# Redesigning a nanobody against an EthD domain-containing protein

The target is an EthD domain-containing protein: MASQTGYRTFNFSFIVSADKEKDWDEAFESHGEWMRETHSLIAKPDPTYGMLGTLVDYYISKAPEMKNPLDPSEGNTGNLIYTLNEVYTRPEGTEAHMEAAPSWKSFEKFLELVGESQATMVMHGEVIQSM

The starting nanobody, numbered sequentially along its chain: AVQLQASGGGFVQPGGSLRLSCAASGFTPSIKYMGWFRQAPGKEREFVSAILFLFGLTYYADSVKGRFTISRDNSKNTVYLQMNSLRAEDTATYYCAAKVSYKNPSPSPEDYDYWGQGTQVTVSS

Backbone model:
């Protein structure tokens, strides 16, 4: 029961210029508000959320982009890296999340921000290791 | 400029299937969505389906949900509309459309920026 093997994920990484930090912070604050309104955690289940209630974890992180991750003494680029991470117990959870995404009021703005960034995205990823 | 080439129309009996294709060429990196509209004689052009390229999110008109599936190939320049369980009311000219804005797709044809030539689908016994 501790293993998440077979769970499904979104793991997005965005390199963002520093002058866009406010826009990204606001978009992710809005995303968090939308998530709390529309999803429930598996640890605190609510059957009215259906497949959006299969959420295990949700977190967004921000850090400066390093010039060289293998040598931090080289300093930072001046950009930021944001990550968006979601884990669901079932494939239907990630599918339902994407079906609901257009109801998020800032969805169109987020698509624009993503298009302006350098993004790496794991869509509907499969957890292959966990603790 | 973007050019769209739709194909795959034809004649089919009720309950049959067809697969439409739409190939995009020209300045295709500007495309955010591709989709399908249809128009029967004497009727307005009607939204059928669309796909958002960024996340692969799909949209369907209620009249086709469960019967039609939109998809995108690995080349990212071609979309398909798989049409199953066809009915006489599906008879129409089908148009491929492309949208260069991230605004959510609407049923309004005015929200789409580029259009292909139509391909005829006829469902009749």
């Amino acid at each position: 029961m501790a293993s998440q093997t077979g769970y499904r994920t979104f793991n997005f990484s965005f390199i963002v210029s520093a002058d866009k930090e406010k826009d990204w912070d606001e978009a992710f604050e809005s995303h968090g508000e939308w998530m709390r309104e529309t999803h429930s955690l598996i640890a605190k289940p609510d059957p009215t959320y259906g497949m959006l209630g299969t959420l295990v974890d949700y977190y967004i992180s921000k850090a400066p982009e390093m010039k060289n991750p293998l040598d931090p003494s080289e300093g930072n680029t001046g950009n930021l890296i944001y990550t968006l991470n979601e884990v669901y117990t079932r494939p239907e959870g990630t599918e339902a999340h994407m079906e609901a995404a257009p109801s998020w009021k800032s969805f169109e703005k987020f698509l624009e921000l993503v298009g302006e960034s350098q993004a790496t995205m794991v869509m509907h990823g499969e957890v292959i290791q966990s603790m | 400029a973007v050019q769209l080439q739709a194909s795959g129309g034809g004649f089919v009996q009720p309950g049959g299937s067809l697969r439409l294709s739409c190939a995009a060429s020209g300045f295709t990196p500007s495309i955010k969505y591709m989709g399908w509209f249809r128009q029967a004689p004497g009727k307005e052009r009607e939204f059928v389906s669309a796909i958002l390229f960024l996340f692969g999110l799909t949209y369907y008109a209620d009249s086709v949900k469960g019967r039609f599936t939109i998809s995108r190939d690995n080349s990212k320049n071609t979309v398909y509309l798989q049409m199953n369980s066809l009915r006489a009311e599906d008879t129409a000219t089908y148009y491929c459309a492309a949208k260069v804005s991230y605004k959510n797709p609407s049923p309004s044809p005015e929200d789409y920026d580029y259009w292909g030539q139509g391909t005829q689908v006829t469902v009749s016994s």

All structures and binding outcomes here are computed predictions, not measurements.

## 1. What do Tyr102 to Ile and Lys103 to Asn do in the binder's CDR3?

Together they are predicted to impair binding severely. In the starting design, Tyr102 lies against Leu111 and Glu112 on a target helix, and Lys103 meets the target's Glu108. The variant has no reliable modelled position on the target, so neither replacement can be singled out.

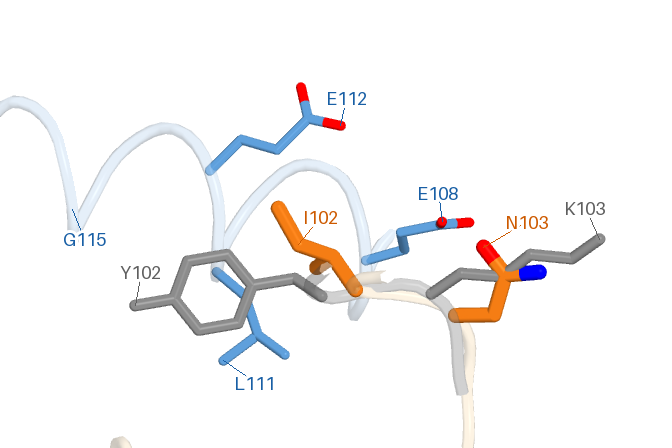
Tyr102 to Ile and Lys103 to Asn near target Glu108, Leu111 and Glu112, with old side chains gray, new ones orange and target residues blue. In every panel, a dashed line is a polar contact in that particular model; the text follows the consensus of the predictions, so the two can differ.

## 2. How does Tyr102 to Glu fare alone?

It is predicted to impair binding. Glutamate still touches target Leu111 and Glu112, and the binder's Leu52 and Asn104 gain contact with target Phe107. Even so, a charged side chain probably covers the nonpolar Leu111 less well than an aromatic ring does.

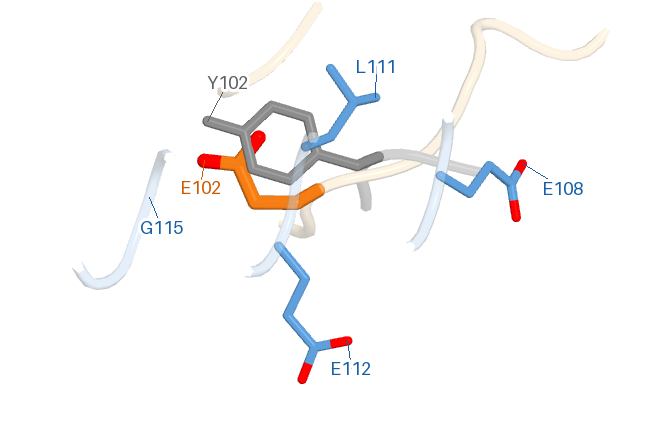
Tyr102 to Glu beside target Glu108, Leu111 and Glu112.

## 3. What follows from Leu54 to Phe in CDR2?

This step is predicted to impair binding greatly. Leucine nestles against target Leu111 and Val114, whereas the variant cannot be placed with confidence. Both side chains are hydrophobic, which suggests that the ring's size or shape is the difficulty.

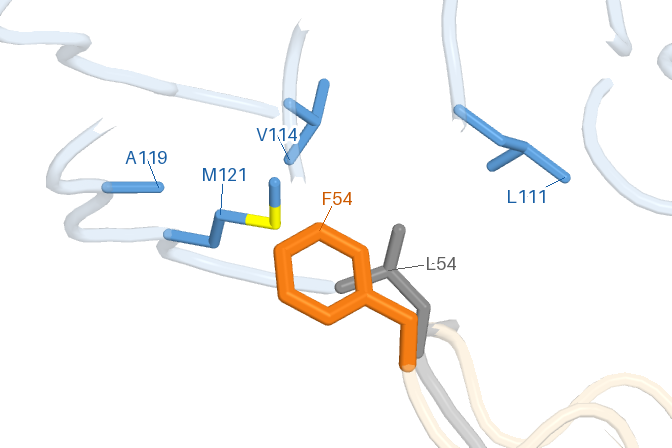
Leu54 to Phe with target Leu111, Val114 and Met121.

## 4. What about Tyr33 to Phe with Lys103 to Thr?

The pair is predicted to impair binding sharply. Tyr33 in CDR1 only grazes target Leu111, while Lys103 rests on target Glu108. Losing a positive charge beside that glutamate may matter, as may losing the tyrosine hydroxyl, but the new complex is too uncertain to tell.

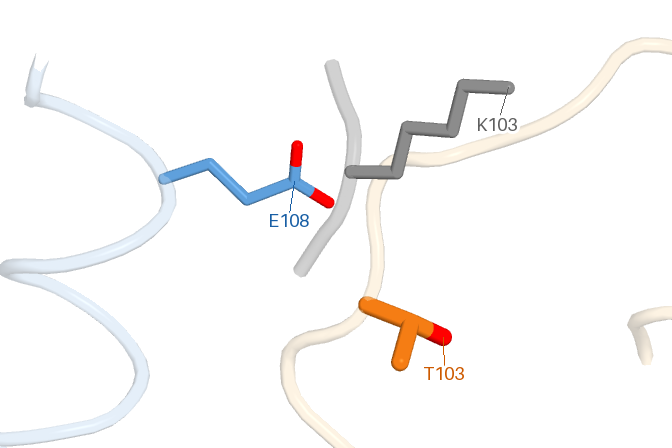
Lys103 to Thr beside target Glu108.

## 5. How do Leu52 to Val and Tyr102 to Asp affect the design?

They are predicted to impair binding by a wide margin. Leu52 in CDR2 and Tyr102 in CDR3 both touch target Leu111. Shortening both could leave it poorly covered, though no dependable pose emerges to confirm this.

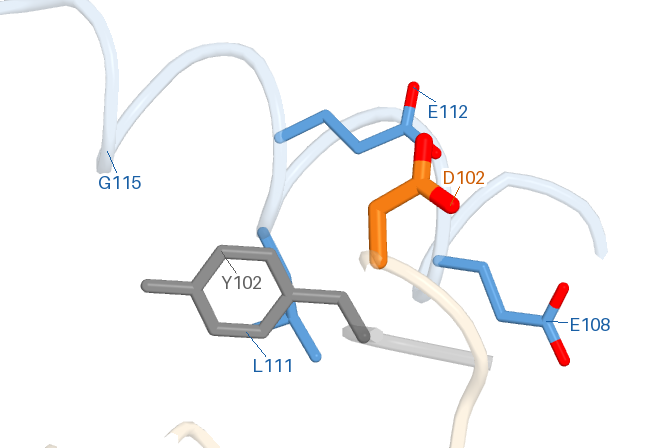
Tyr102 to Asp, laid onto the earlier design's pose, near target Leu111 and Glu112.

## 6. What comes of Phe55 to Leu with Tyr102 to Asn?

This combination is predicted to impair binding heavily, so the starting design remains the running best. Phe55 in CDR2 occupies a hydrophobic patch formed by target Phe12, the helical residues Met98, Phe107 and Leu111, and the strand residues Met121 and Met123. The variant loses both this ring and that of Tyr102, and its placement is too doubtful to separate the effects.

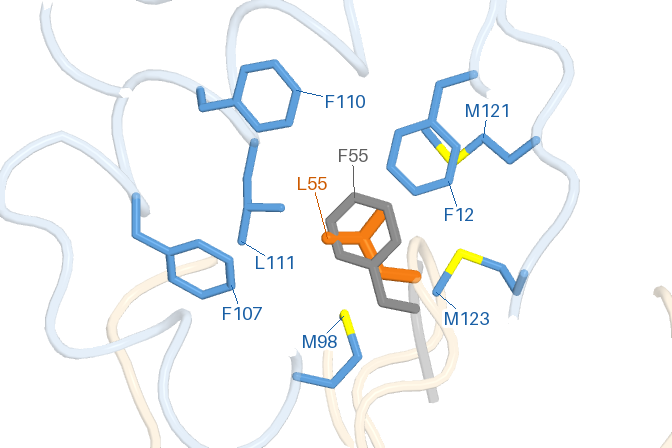
Phe55 to Leu among target Phe12, Met98, Phe107, Leu111, Met121 and Met123.

## 7. What comes of Phe55 to Leu with Asn104 to Leu?

This combination is predicted to improve binding, and both replacements enter the running best. Leu55 loses target Phe12 but keeps the rest of the patch. In CDR3, Leu104 retains asparagine's contact and backbone hydrogen bond with target Glu108, and also reaches target Pro102 and Phe107.

A backbone bond can survive a change of side chain, and the added nonpolar contact plausibly helps, although neither replacement is tested alone. The result also points to Tyr102 to Asn as the likelier problem in step 6.

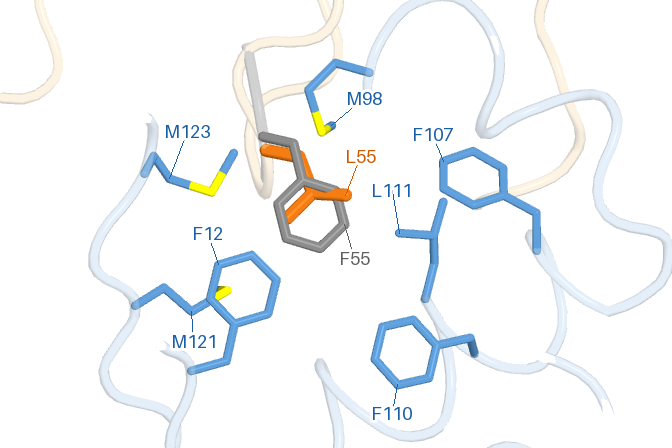
Phe55 to Leu with target Met98, Phe107, Leu111, Met121 and Met123.

## 8. Where do Leu55 to Tyr and Leu104 to Arg lead?

They are predicted to impair binding severely. Both leucines touch target Phe107 and nonpolar residues around it. A bulky ring bearing a hydroxyl and a charged arginine may each suit that surface poorly, but the variant yields no trustworthy contacts to check.

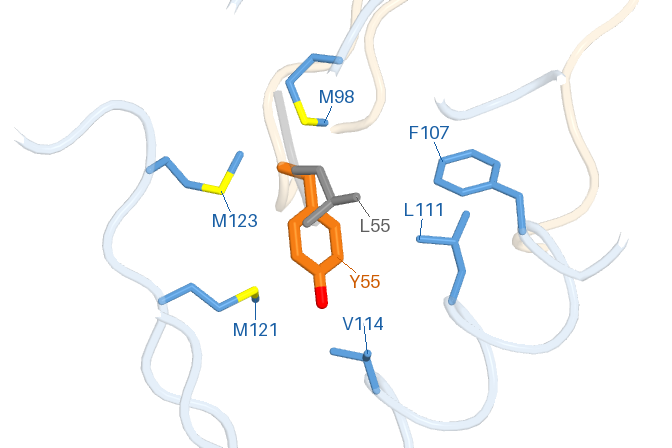
Leu55 to Tyr, laid onto the earlier design's pose, among target Met98, Phe107, Met121 and Met123.

## 9. What is the effect of Tyr59 to Asn with Tyr102 to Asn?

The step is predicted to impair binding greatly. Tyr59 in CDR2 merely brushes target Pro102 and Phe107, while the binder's Tyr102 sits against target Leu111 and Glu112. Losing the more engaged ring may cost more, though the new arrangement is unresolved.

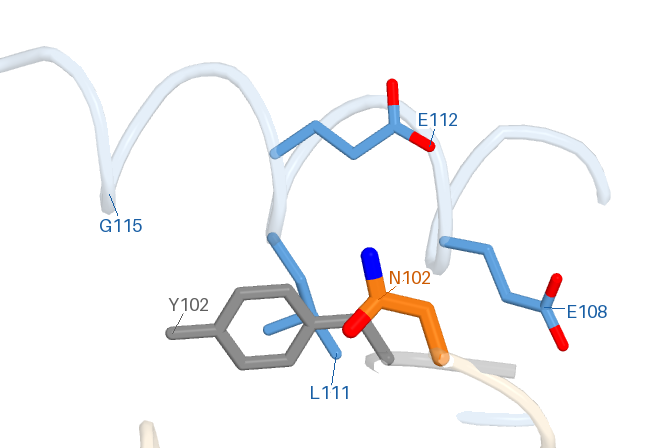
Tyr102 to Asn near target Glu108, Leu111 and Glu112.

## 10. How does Tyr102 to Lys fare alone?

Lysine is predicted to impair binding sharply. A positive charge might seem a good match for target Glu108 and Glu112, yet the nanobody no longer has a convincing pose. Since both charges do worse than tyrosine here, the ring's fit against target Leu111 and Glu112 probably matters more than charge pairing.

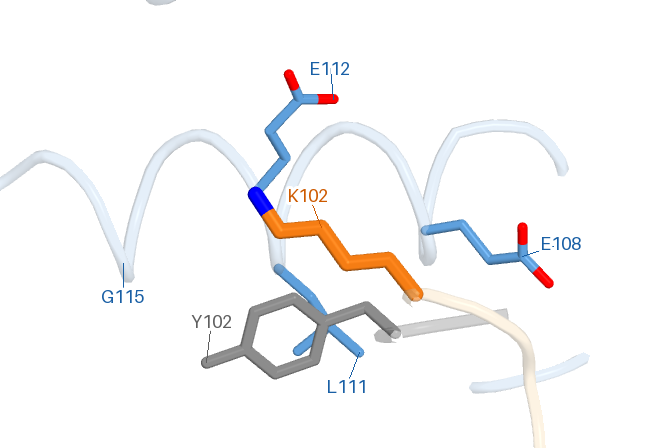
Tyr102 to Lys beside target Glu108, Leu111 and Glu112.

## 11. What if Tyr102 to Lys comes with Lys103 to Val?

Against the running best, this too is predicted to impair binding heavily. It removes the ring from target Leu111 and Glu112 and the original lysine from target Glu108, leaving the binder's position uncertain. Step 10 suggests that the first replacement could be enough to explain the loss.

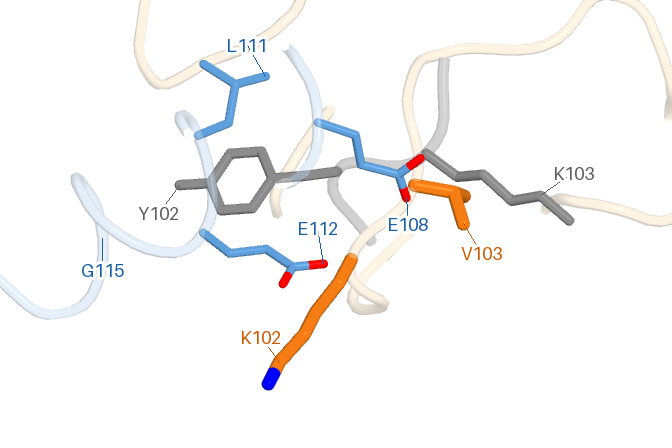
Tyr102 to Lys and Lys103 to Val with target Glu108, Leu111 and Glu112.

## 12. What do Leu54 to Ile and Leu57 to Gln do in CDR2?

They are predicted to impair binding by a large amount. In the running best, Leu54 touches target Leu111, Val114 and Met121, but isoleucine keeps only Val114. Leu57 spans target Met98, Pro102 and Phe107, but glutamine keeps only Met98. Altered branching at one site and added polarity at the other appear to thin the hydrophobic interface, in unknown shares.

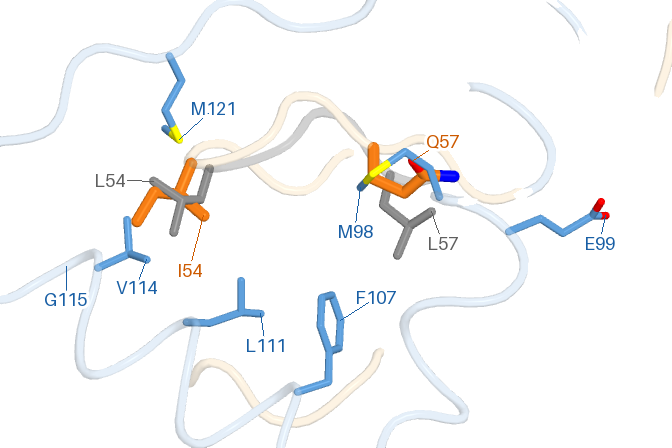
Leu54 to Ile and Leu57 to Gln among target Met98, Phe107, Leu111, Val114 and Met121.

## 13. What follows from Tyr59 to Trp?

Tryptophan is predicted to improve binding and joins the running best. Tyrosine lightly touches target Pro102 and Phe107, and the larger ring only skims Pro102, so the contacts do not explain the gain.

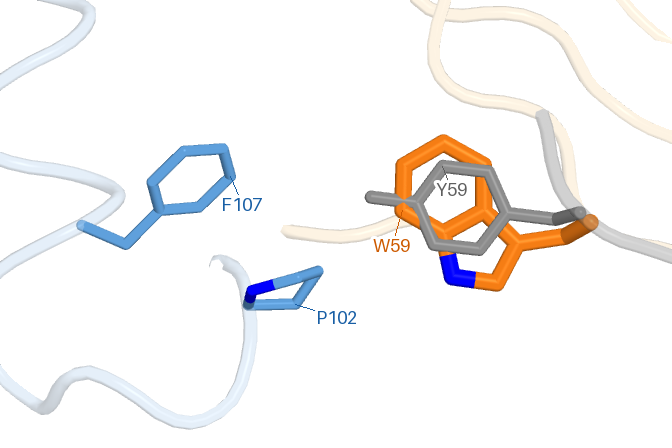
Tyr59 to Trp beside target Pro102 and Phe107.

## 14. What about Leu55 to Trp with Tyr102 to Glu?

The two are predicted to impair binding severely. Tryptophan may be too large for leucine's place among target Met98, Phe107, Leu111, Met121 and Met123, and glutamate at binder position 102 is already unfavorable in step 2. Without a credible pose, crowding remains a guess.

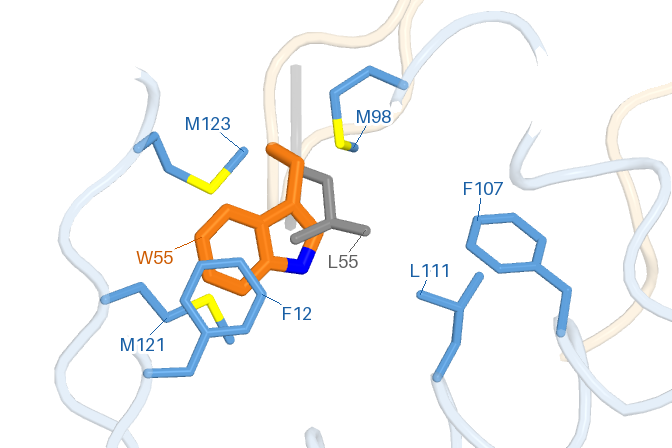
Leu55 to Trp, laid onto the earlier design's pose, among target Met98, Phe107, Leu111, Met121 and Met123.

## 15. How does Leu104 to Lys affect the design?

It is predicted to impair binding, so leucine stays. Lysine preserves the backbone hydrogen bond to target Glu108 and the contact with target Pro102, but no longer lies against Phe107 or Glu108. This suggests that leucine's fit adds something beyond the hydrogen bond.

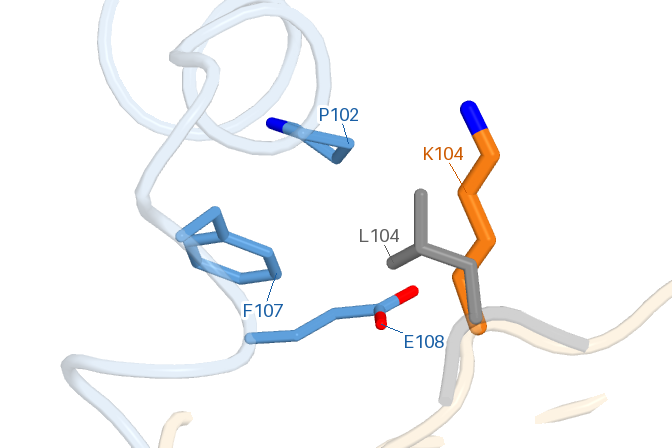
Leu104 to Lys with target Pro102, Phe107 and Glu108.

## Which design comes out best?

The best design carries Phe55 to Leu, Tyr59 to Trp and Asn104 to Leu. It has a confidently modelled interface and is predicted to bind far better than the starting nanobody.

Its sequence: AVQLQASGGGFVQPGGSLRLSCAASGFTPSIKYMGWFRQAPGKEREFVSAILFLLGLTWYADSVKGRFTISRDNSKNTVYLQMNSLRAEDTATYYCAAKVSYKLPSPSPEDYDYWGQGTQVTVSS

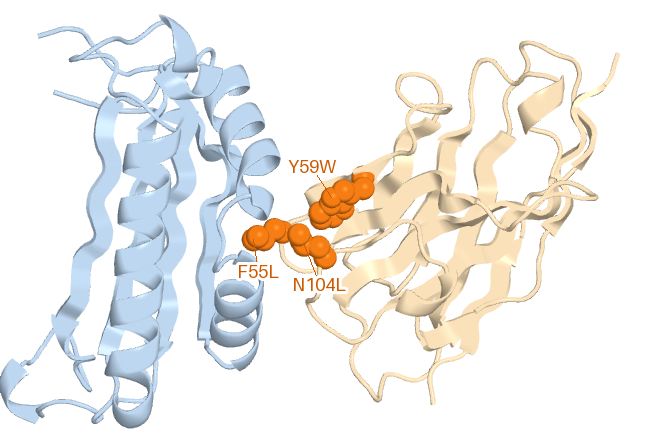
The final complex, with the target pale blue, the binder pale orange and the side chains that differ from the start as orange spheres.

## What does this target want from a binder?

The predictions favor hydrophobic side chains of moderate size over the target's Met98, Pro102, Phe107, Leu111, Val114, Met121 and Met123. The binder's CDR2 supplies them through Leu52, Leu54, Leu55 and Leu57. In CDR3, the favored residues are Tyr102, with its ring against target Leu111 and Glu112, and Leu104, which combines nonpolar contact with a backbone hydrogen bond to target Glu108. Tryptophan is preferred at binder position 59, on the rim, for reasons that are unclear.

The clearest things to avoid in the binder are either charge at 102, lysine at 104 and phenylalanine at 54. Designs with tyrosine or tryptophan at 55, glutamine at 57 or a replacement for Lys103 are also predicted to bind much worse, but that evidence comes only from paired changes.